# Substitutions in a nanobody modelled against a TdeIII family endonuclease

The binder covers a surface built mostly from β-strands, with adjoining loops and a little helix, where acidic and basic side chains lie among aromatic ones. This surface belongs to a bacterial type II restriction endonuclease of the TdeIII family.

Target sequence: MNAEYRGLIANEFRNCVQGTIDRITRNEQTYRPFHTALLSEDVIFWSAFERSFSTSFGQRVIEELARLVALANGADDAAKQRETYIKIDEAVNNAIHNHIQELRDNVCQERDWDTTVQKISAIPNTGKTRTIRVISDLWWHKNGQDNFISLKTVKPNIDQTAVAKEDCLHLAFGVKNCNVYFGLPYNPFGEKRELYNFHPPMGIFDFRHDPVVLIGRDMWDTIGGVGCYDELLEIASQVGKETRESIRGLR

Starting binder, a 119-residue nanobody: QLQLVESGGGLVQPGGSLRLSCEASGFEFPVDLMYWYRQAPGKQRELVAFIGYYGGPKYADSVKGRFTISRDNAKNTVYLQMNSLRPEDTAIYYCVTKETYTGRGEEYWGKGTPVTVSS

The two are predicted to dock like this:
């Protein structure tokens, strides 16, 4: 990506770390008498720092980074928290809802994306429609296509995952000529997709085979083009040279 | 009701400048993709430039370096600054948007504003 986008991304990383520093130096700590009694003050402090960083990074920063890399990769436009208002046949909508509920209740073992889409596509339409509002964490437009991604923390619970799949199905049936994705910004179990081993979301999507499930490198390189993930890590490493000094000075 | 109203066209000498404006009204949602097209007499419509809400501008090769598209999102207005105008720039200029909030991809066209470049 060009120097302008690299600069914007570097600033997002700096601002995330500086915001964490500001919050931890200003905030009152939660009373934790057993932790204080059993652990060192340094362990408690740095644990609080890491939790504060991870909350901000995993929520706001990931979405903005994804928007920036989409634009840097030539997207015509990109937006966070994008609302889409689709019209969907009531029978199709009911089938989507019922499928998601069956997965949540563990009474359906067929979670494969392509198979699910084929089954719902075969449902006869009633001709009666309703409007559904879908909020996507990121939307981008490129090469005549709308692209939508649900961006989650790397260990989403079953409810978060179920909502994301329902949104993906709504968009897939409601938006002409689009791509839908479910994205995790990194694999906490290692870089290989098959190493992912946090089970709740795996009951909703087929994490091994579903093309809409993007983890780590696959997510970033889909949004920002081949090599995007490695470039983000390089920028983070360069920013880290200065931010680690600031962090070290806190204690 | 969605409307696109162009303004700023007129007669100008070669080498001169014009600034076209397109004000969008009646939108319940932000206007994402804004385009300028032009159509000269006896020719097909051609894309001149476009800009996204957050995405940077893109230009046809014939106008790169001479034309600048910009937008003011607070006013729902897109601009086309046309410099170093040439007789071949003579056309009706149309403001266009592609709606992206309902998934239907509908296009909306303004009525156009004439630009004549002549000595």

All structures and outcomes here are computed, and none comes from an assay. Numbering is sequential along each chain and follows no antibody scheme.

In the starting model, the binder's CDR1 meets target Y85, R82, D76 and H141, with binder D32 forming a salt bridge to target R82 near the like charge of target D77. CDR2 lies along target G74 to A79, and CDR3 reaches target R82, Y85, W139 and K176. Each candidate is compared with the template, the best design so far.

## L33F+Y101W

Predicted affinity is down for L33F+Y101W. In the template, binder L33 (CDR1) rests against target D76 and H141, while binder Y101 (CDR3) lies on target R82 and pairs backbones with target Y85. Both replacements are larger, so crowding is possible, but the candidate has no reliable pose and neither substitution can be singled out.

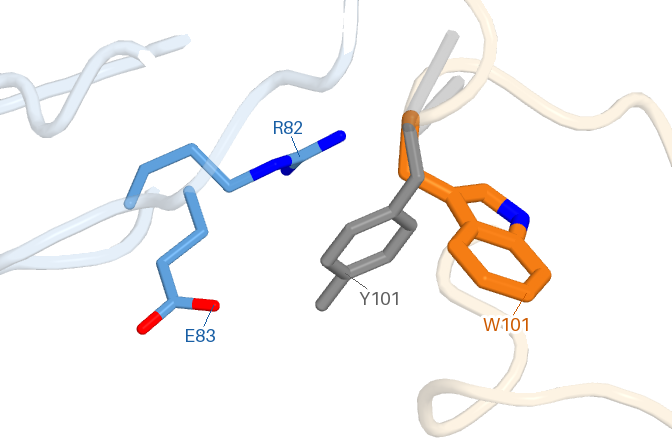
Y101W overlaid on the template's pose near target R82 and E83, with the old side chain gray, the new one orange and target residues blue. These views use one predicted model apiece and draw its polar contacts as dashes; some don't hold up in repeat predictions, and the text doesn't count them.

## Y53L

Y53L is predicted to make the binder less potent than the template. Binder Y53 (CDR2) hydrogen-bonds through its backbone to target D77. Leucine could make the same bond, yet the candidate's placement is uncertain, suggesting that the tyrosine side chain helps shape the loop.

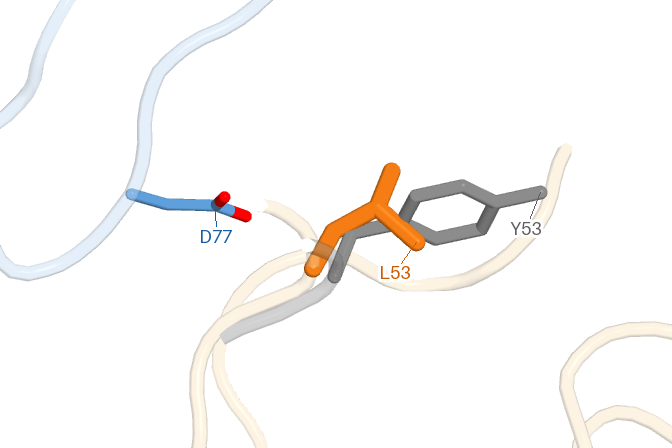
Y53L overlaid on the template's pose beside target D77.

## G52N

The modelled complex bearing G52N is likely looser than the template's. Binder G52 (CDR2) only grazes target D76 and D77. With asparagine, no dependable arrangement emerges, perhaps because there is little room for a side chain.

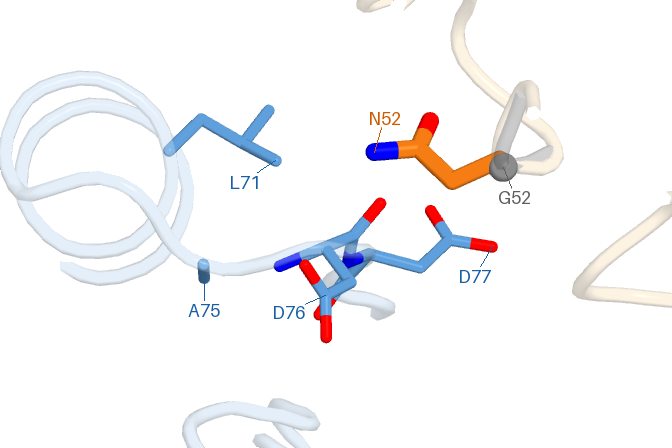
G52N in the template's pose, with target L71, A75, D76 and D77.

## F29M

Following F29M, the complex is predicted to be less stable. Binder F29 (CDR1) sits against target Y85, whereas the methionine candidate cannot be placed with confidence. Methionine is hydrophobic but flexible, and may match the tyrosine less well than a flat ring does.

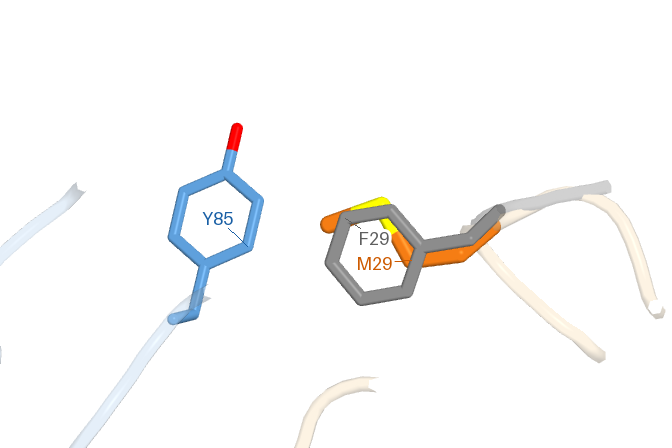
F29M overlaid on the template's pose next to target Y85.

## Y101W+G105A

Y101W+G105A is a predicted setback. In the template's CDR3, Y101 engages target R82 and Y85, while G105 has no persistent partner. The candidate's contacts are unresolved. Alanine might restrict the loop, but its effect cannot be separated from that of tryptophan.

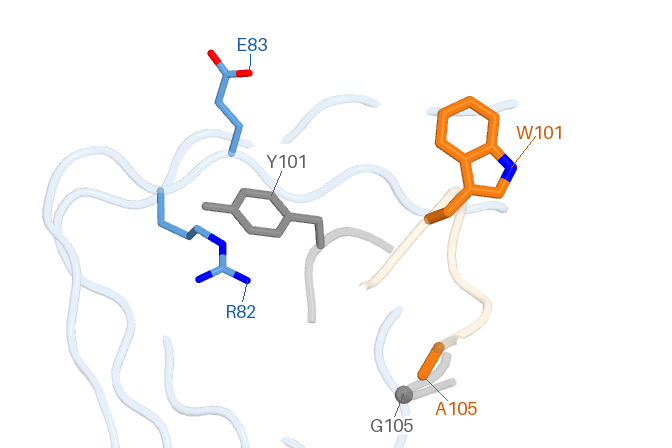
Y101W+G105A in the template's pose, with target R82 and E83.

## Y53A

The Y53A variant is expected to bind less strongly. Its pose is too uncertain to show whether the backbone bond to target D77 survives. Both alanine and leucine fall short at binder position 53, which suggests a role for tyrosine that its contacts do not reveal.

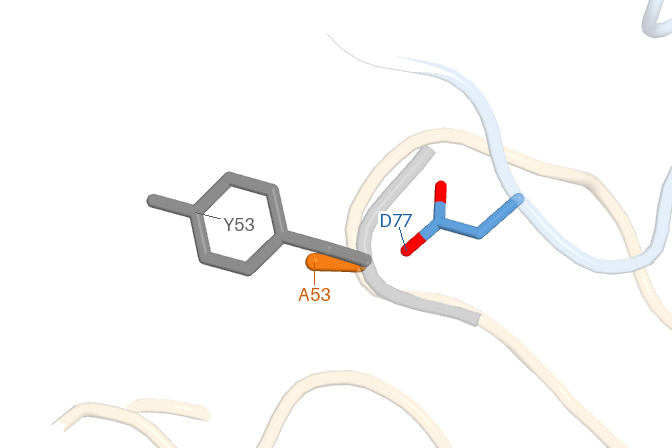
Y53A beside target D77.

## G103D

Computed affinity falls with G103D. Binder G103 (CDR3) shares a main-chain hydrogen bond with target K176. Although aspartate could complement that lysine's charge, the candidate finds no clear pose, so glycine's small size or backbone freedom may matter more.

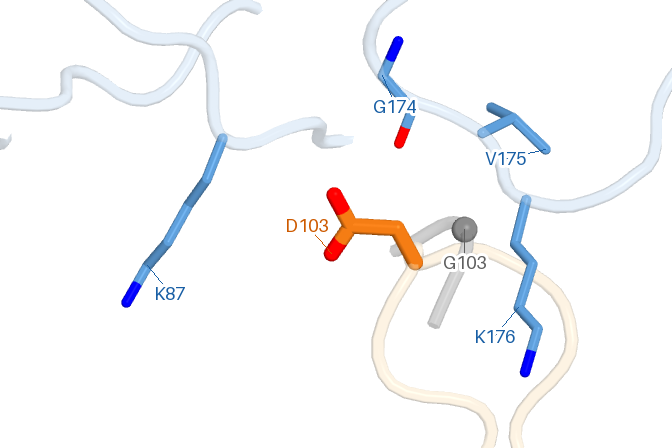
G103D overlaid on the template's pose, with target K87, G174, V175 and K176.

## K98L+Y101W

K98L+Y101W is predicted to make the binder more potent, and this candidate becomes the template. In CDR3, binder K98 only brushes target H141, whereas L98 packs against it. Binder W101 retains the packing on target R82 and the backbone pairing with target Y85. Elsewhere, binder Y54 gains contact with target W139, and binder L33 loses its packing against target D76.

Leucine plausibly suits the histidine ring, and an indole offers arginine a broad face. Neither substitution is tested alone, but Y101W is evidently tolerated in this pairing.

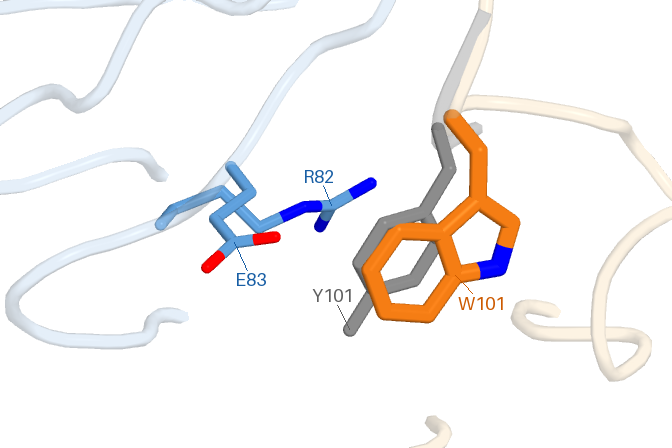
Y101W with target R82 and E83.

## R104N

The modelled complex bearing R104N is likely far looser than the new template's. Binder R104 (CDR3) has only marginal contact with target K176, and the candidate lacks a trustworthy pose. The contacts do not explain so large a loss.

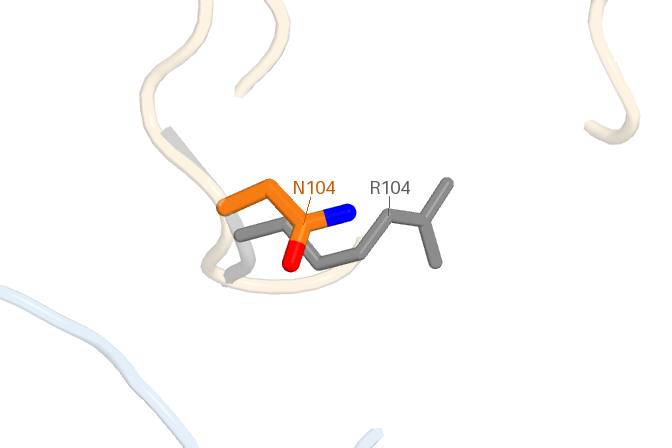
R104N, with no target residue close enough to be drawn.

## L98D

Following L98D, the computed complex is much less stable. Binder L98 leans on target H141 in the template, but with aspartate no binding mode is well defined. The likely cost is replacing a nonpolar contact with a charge that prefers water.

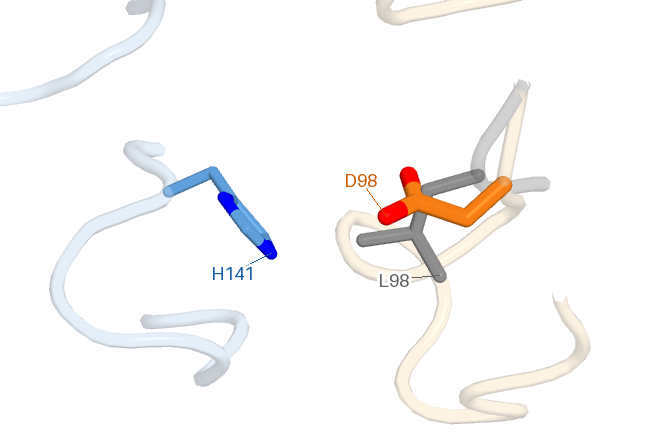
L98D overlaid on the template's pose beside target H141.

## L33R

L33R is a large predicted setback. Binder L33 now nestles against target D77 and H141. Despite the nearby acidic groups, arginine yields no convincing pose. Together with the earlier candidate carrying L33F, this is consistent with a site suited to a compact hydrophobic residue.

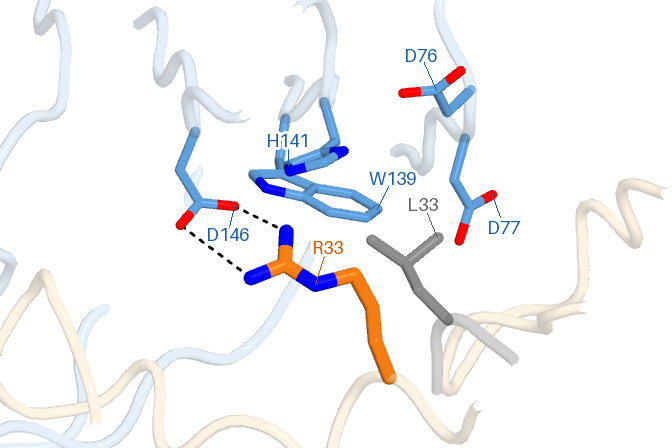
L33R among target D76, D77, W139, H141 and D146.

## Y35W

The Y35W variant is expected to bind more strongly and is carried forward. Binder Y35 (CDR1) lightly touches target D76 and H141, while W35 makes no consistent target contact. Binder T100 also loses its backbone bond to target R82. These changes do not explain the gain, which may arise from packing within the nanobody.

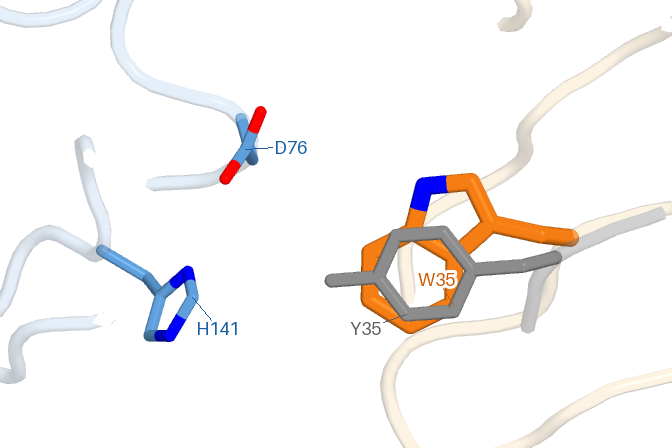
Y35W with target D76 and H141.

## P57I

Predicted affinity is up with P57I, which joins the template. Neither side chain at this CDR2 position steadily contacts the target, but neighbouring bonds shift. The backbone bond to target D77 passes from binder G55 to G56, and binder T100 regains its backbone bond to target R82. Binder K58 loses a bond to the backbone of target A75. Removing proline's constraint may let the loop settle more favorably.

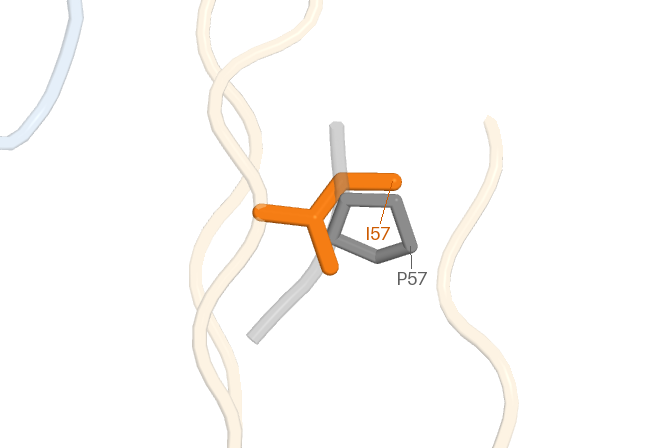
P57I, with no target residue near enough to show.

## F50Y

F50Y is predicted to leave the binder far less potent than the template. Both rings at this CDR2 position pack against target D76, so the contacts offer no explanation. One possibility is that the added hydroxyl is buried without a suitable partner.

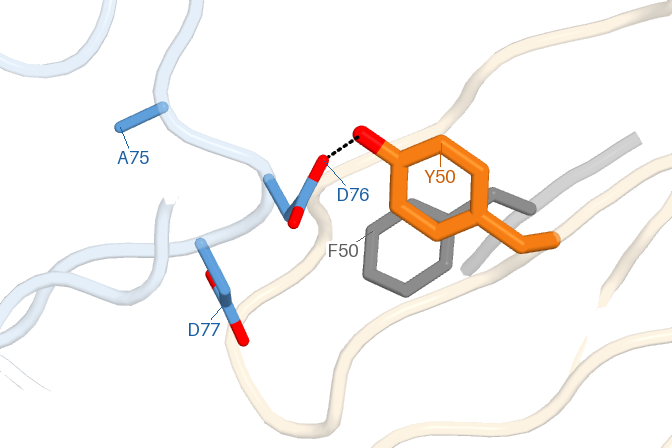
F50Y with target A75, D76 and D77.

## G103I

The modelled complex bearing G103I is likely much looser. The template's main-chain bond from binder G103 to target K176 cannot be confirmed in this poorly placed candidate. Charged and hydrophobic replacements both fare worse, pointing to a need for glycine itself.

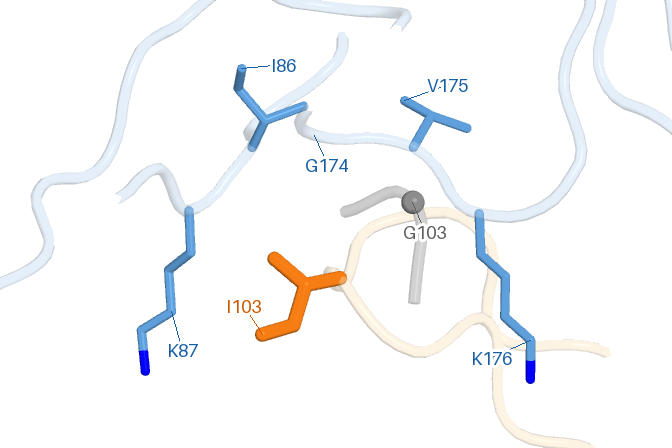
G103I in the template's pose, with target I86, K87, G174, V175 and K176.

## F50Y+R104Y

Following F50Y+R104Y, the complex is predicted to be far less stable. In the template, binder F50 rests on target D76 and binder R104 skims target K176, but the candidate's orientation is unresolved. F50Y is already very costly alone, so the contribution of R104Y is unknown.

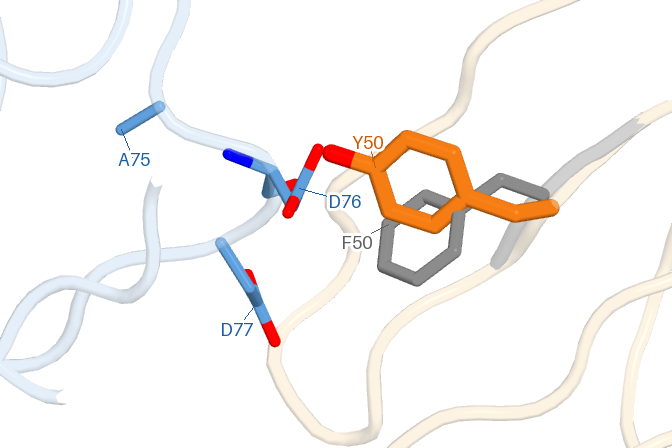
F50Y overlaid on the template's pose, with target A75, D76 and D77.

## The final design and what the predictions favor

The best design of the series carries Y35W+P57I+K98L+Y101W. It ranks far above the starting binder, and its interface is predicted with moderate confidence.

Final sequence: QLQLVESGGGLVQPGGSLRLSCEASGFEFPVDLMWWYRQAPGKQRELVAFIGYYGGIKYADSVKGRFTISRDNAKNTVYLQMNSLRPEDTAIYYCVTLETWTGRGEEYWGKGTPVTVSS

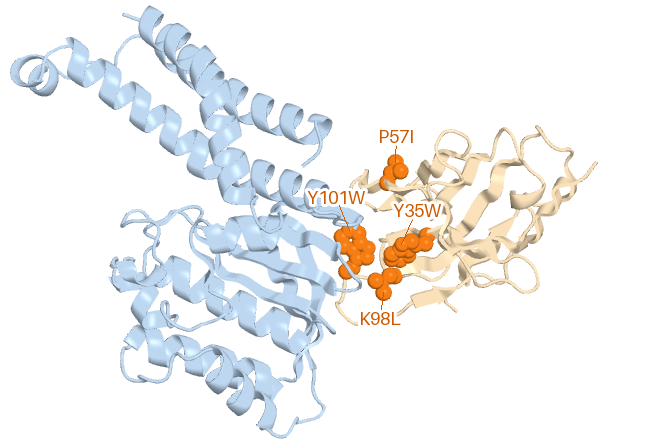
The whole final complex, with the target pale blue, the binder pale orange and side chains that differ from the start as orange spheres.

The predictions favor a binder anchored by backbone hydrogen bonds: binder Y53, Y54 and G56 to target D77, and binder T100, W101 and G103 to target R82, Y85 and K176, respectively. Salt bridges join binder D32 to target R82 and binder K58 to target D76, although neither position is varied here.

Around these anchors, the models favor phenylalanine at binder positions 29 and 50, against target Y85 and D76, leucines at 33 and 98 against target H141, and an aromatic ring at 101 against target R82. Binder W35 and I57 are favored without steady target contact, and G52, Y53, G103 and R104 are best retained. The predictions argue against placing charge at binder positions 33 or 98, adding a hydroxyl at 50, removing the ring at 29 or 53, and adding a side chain at 52 or 103.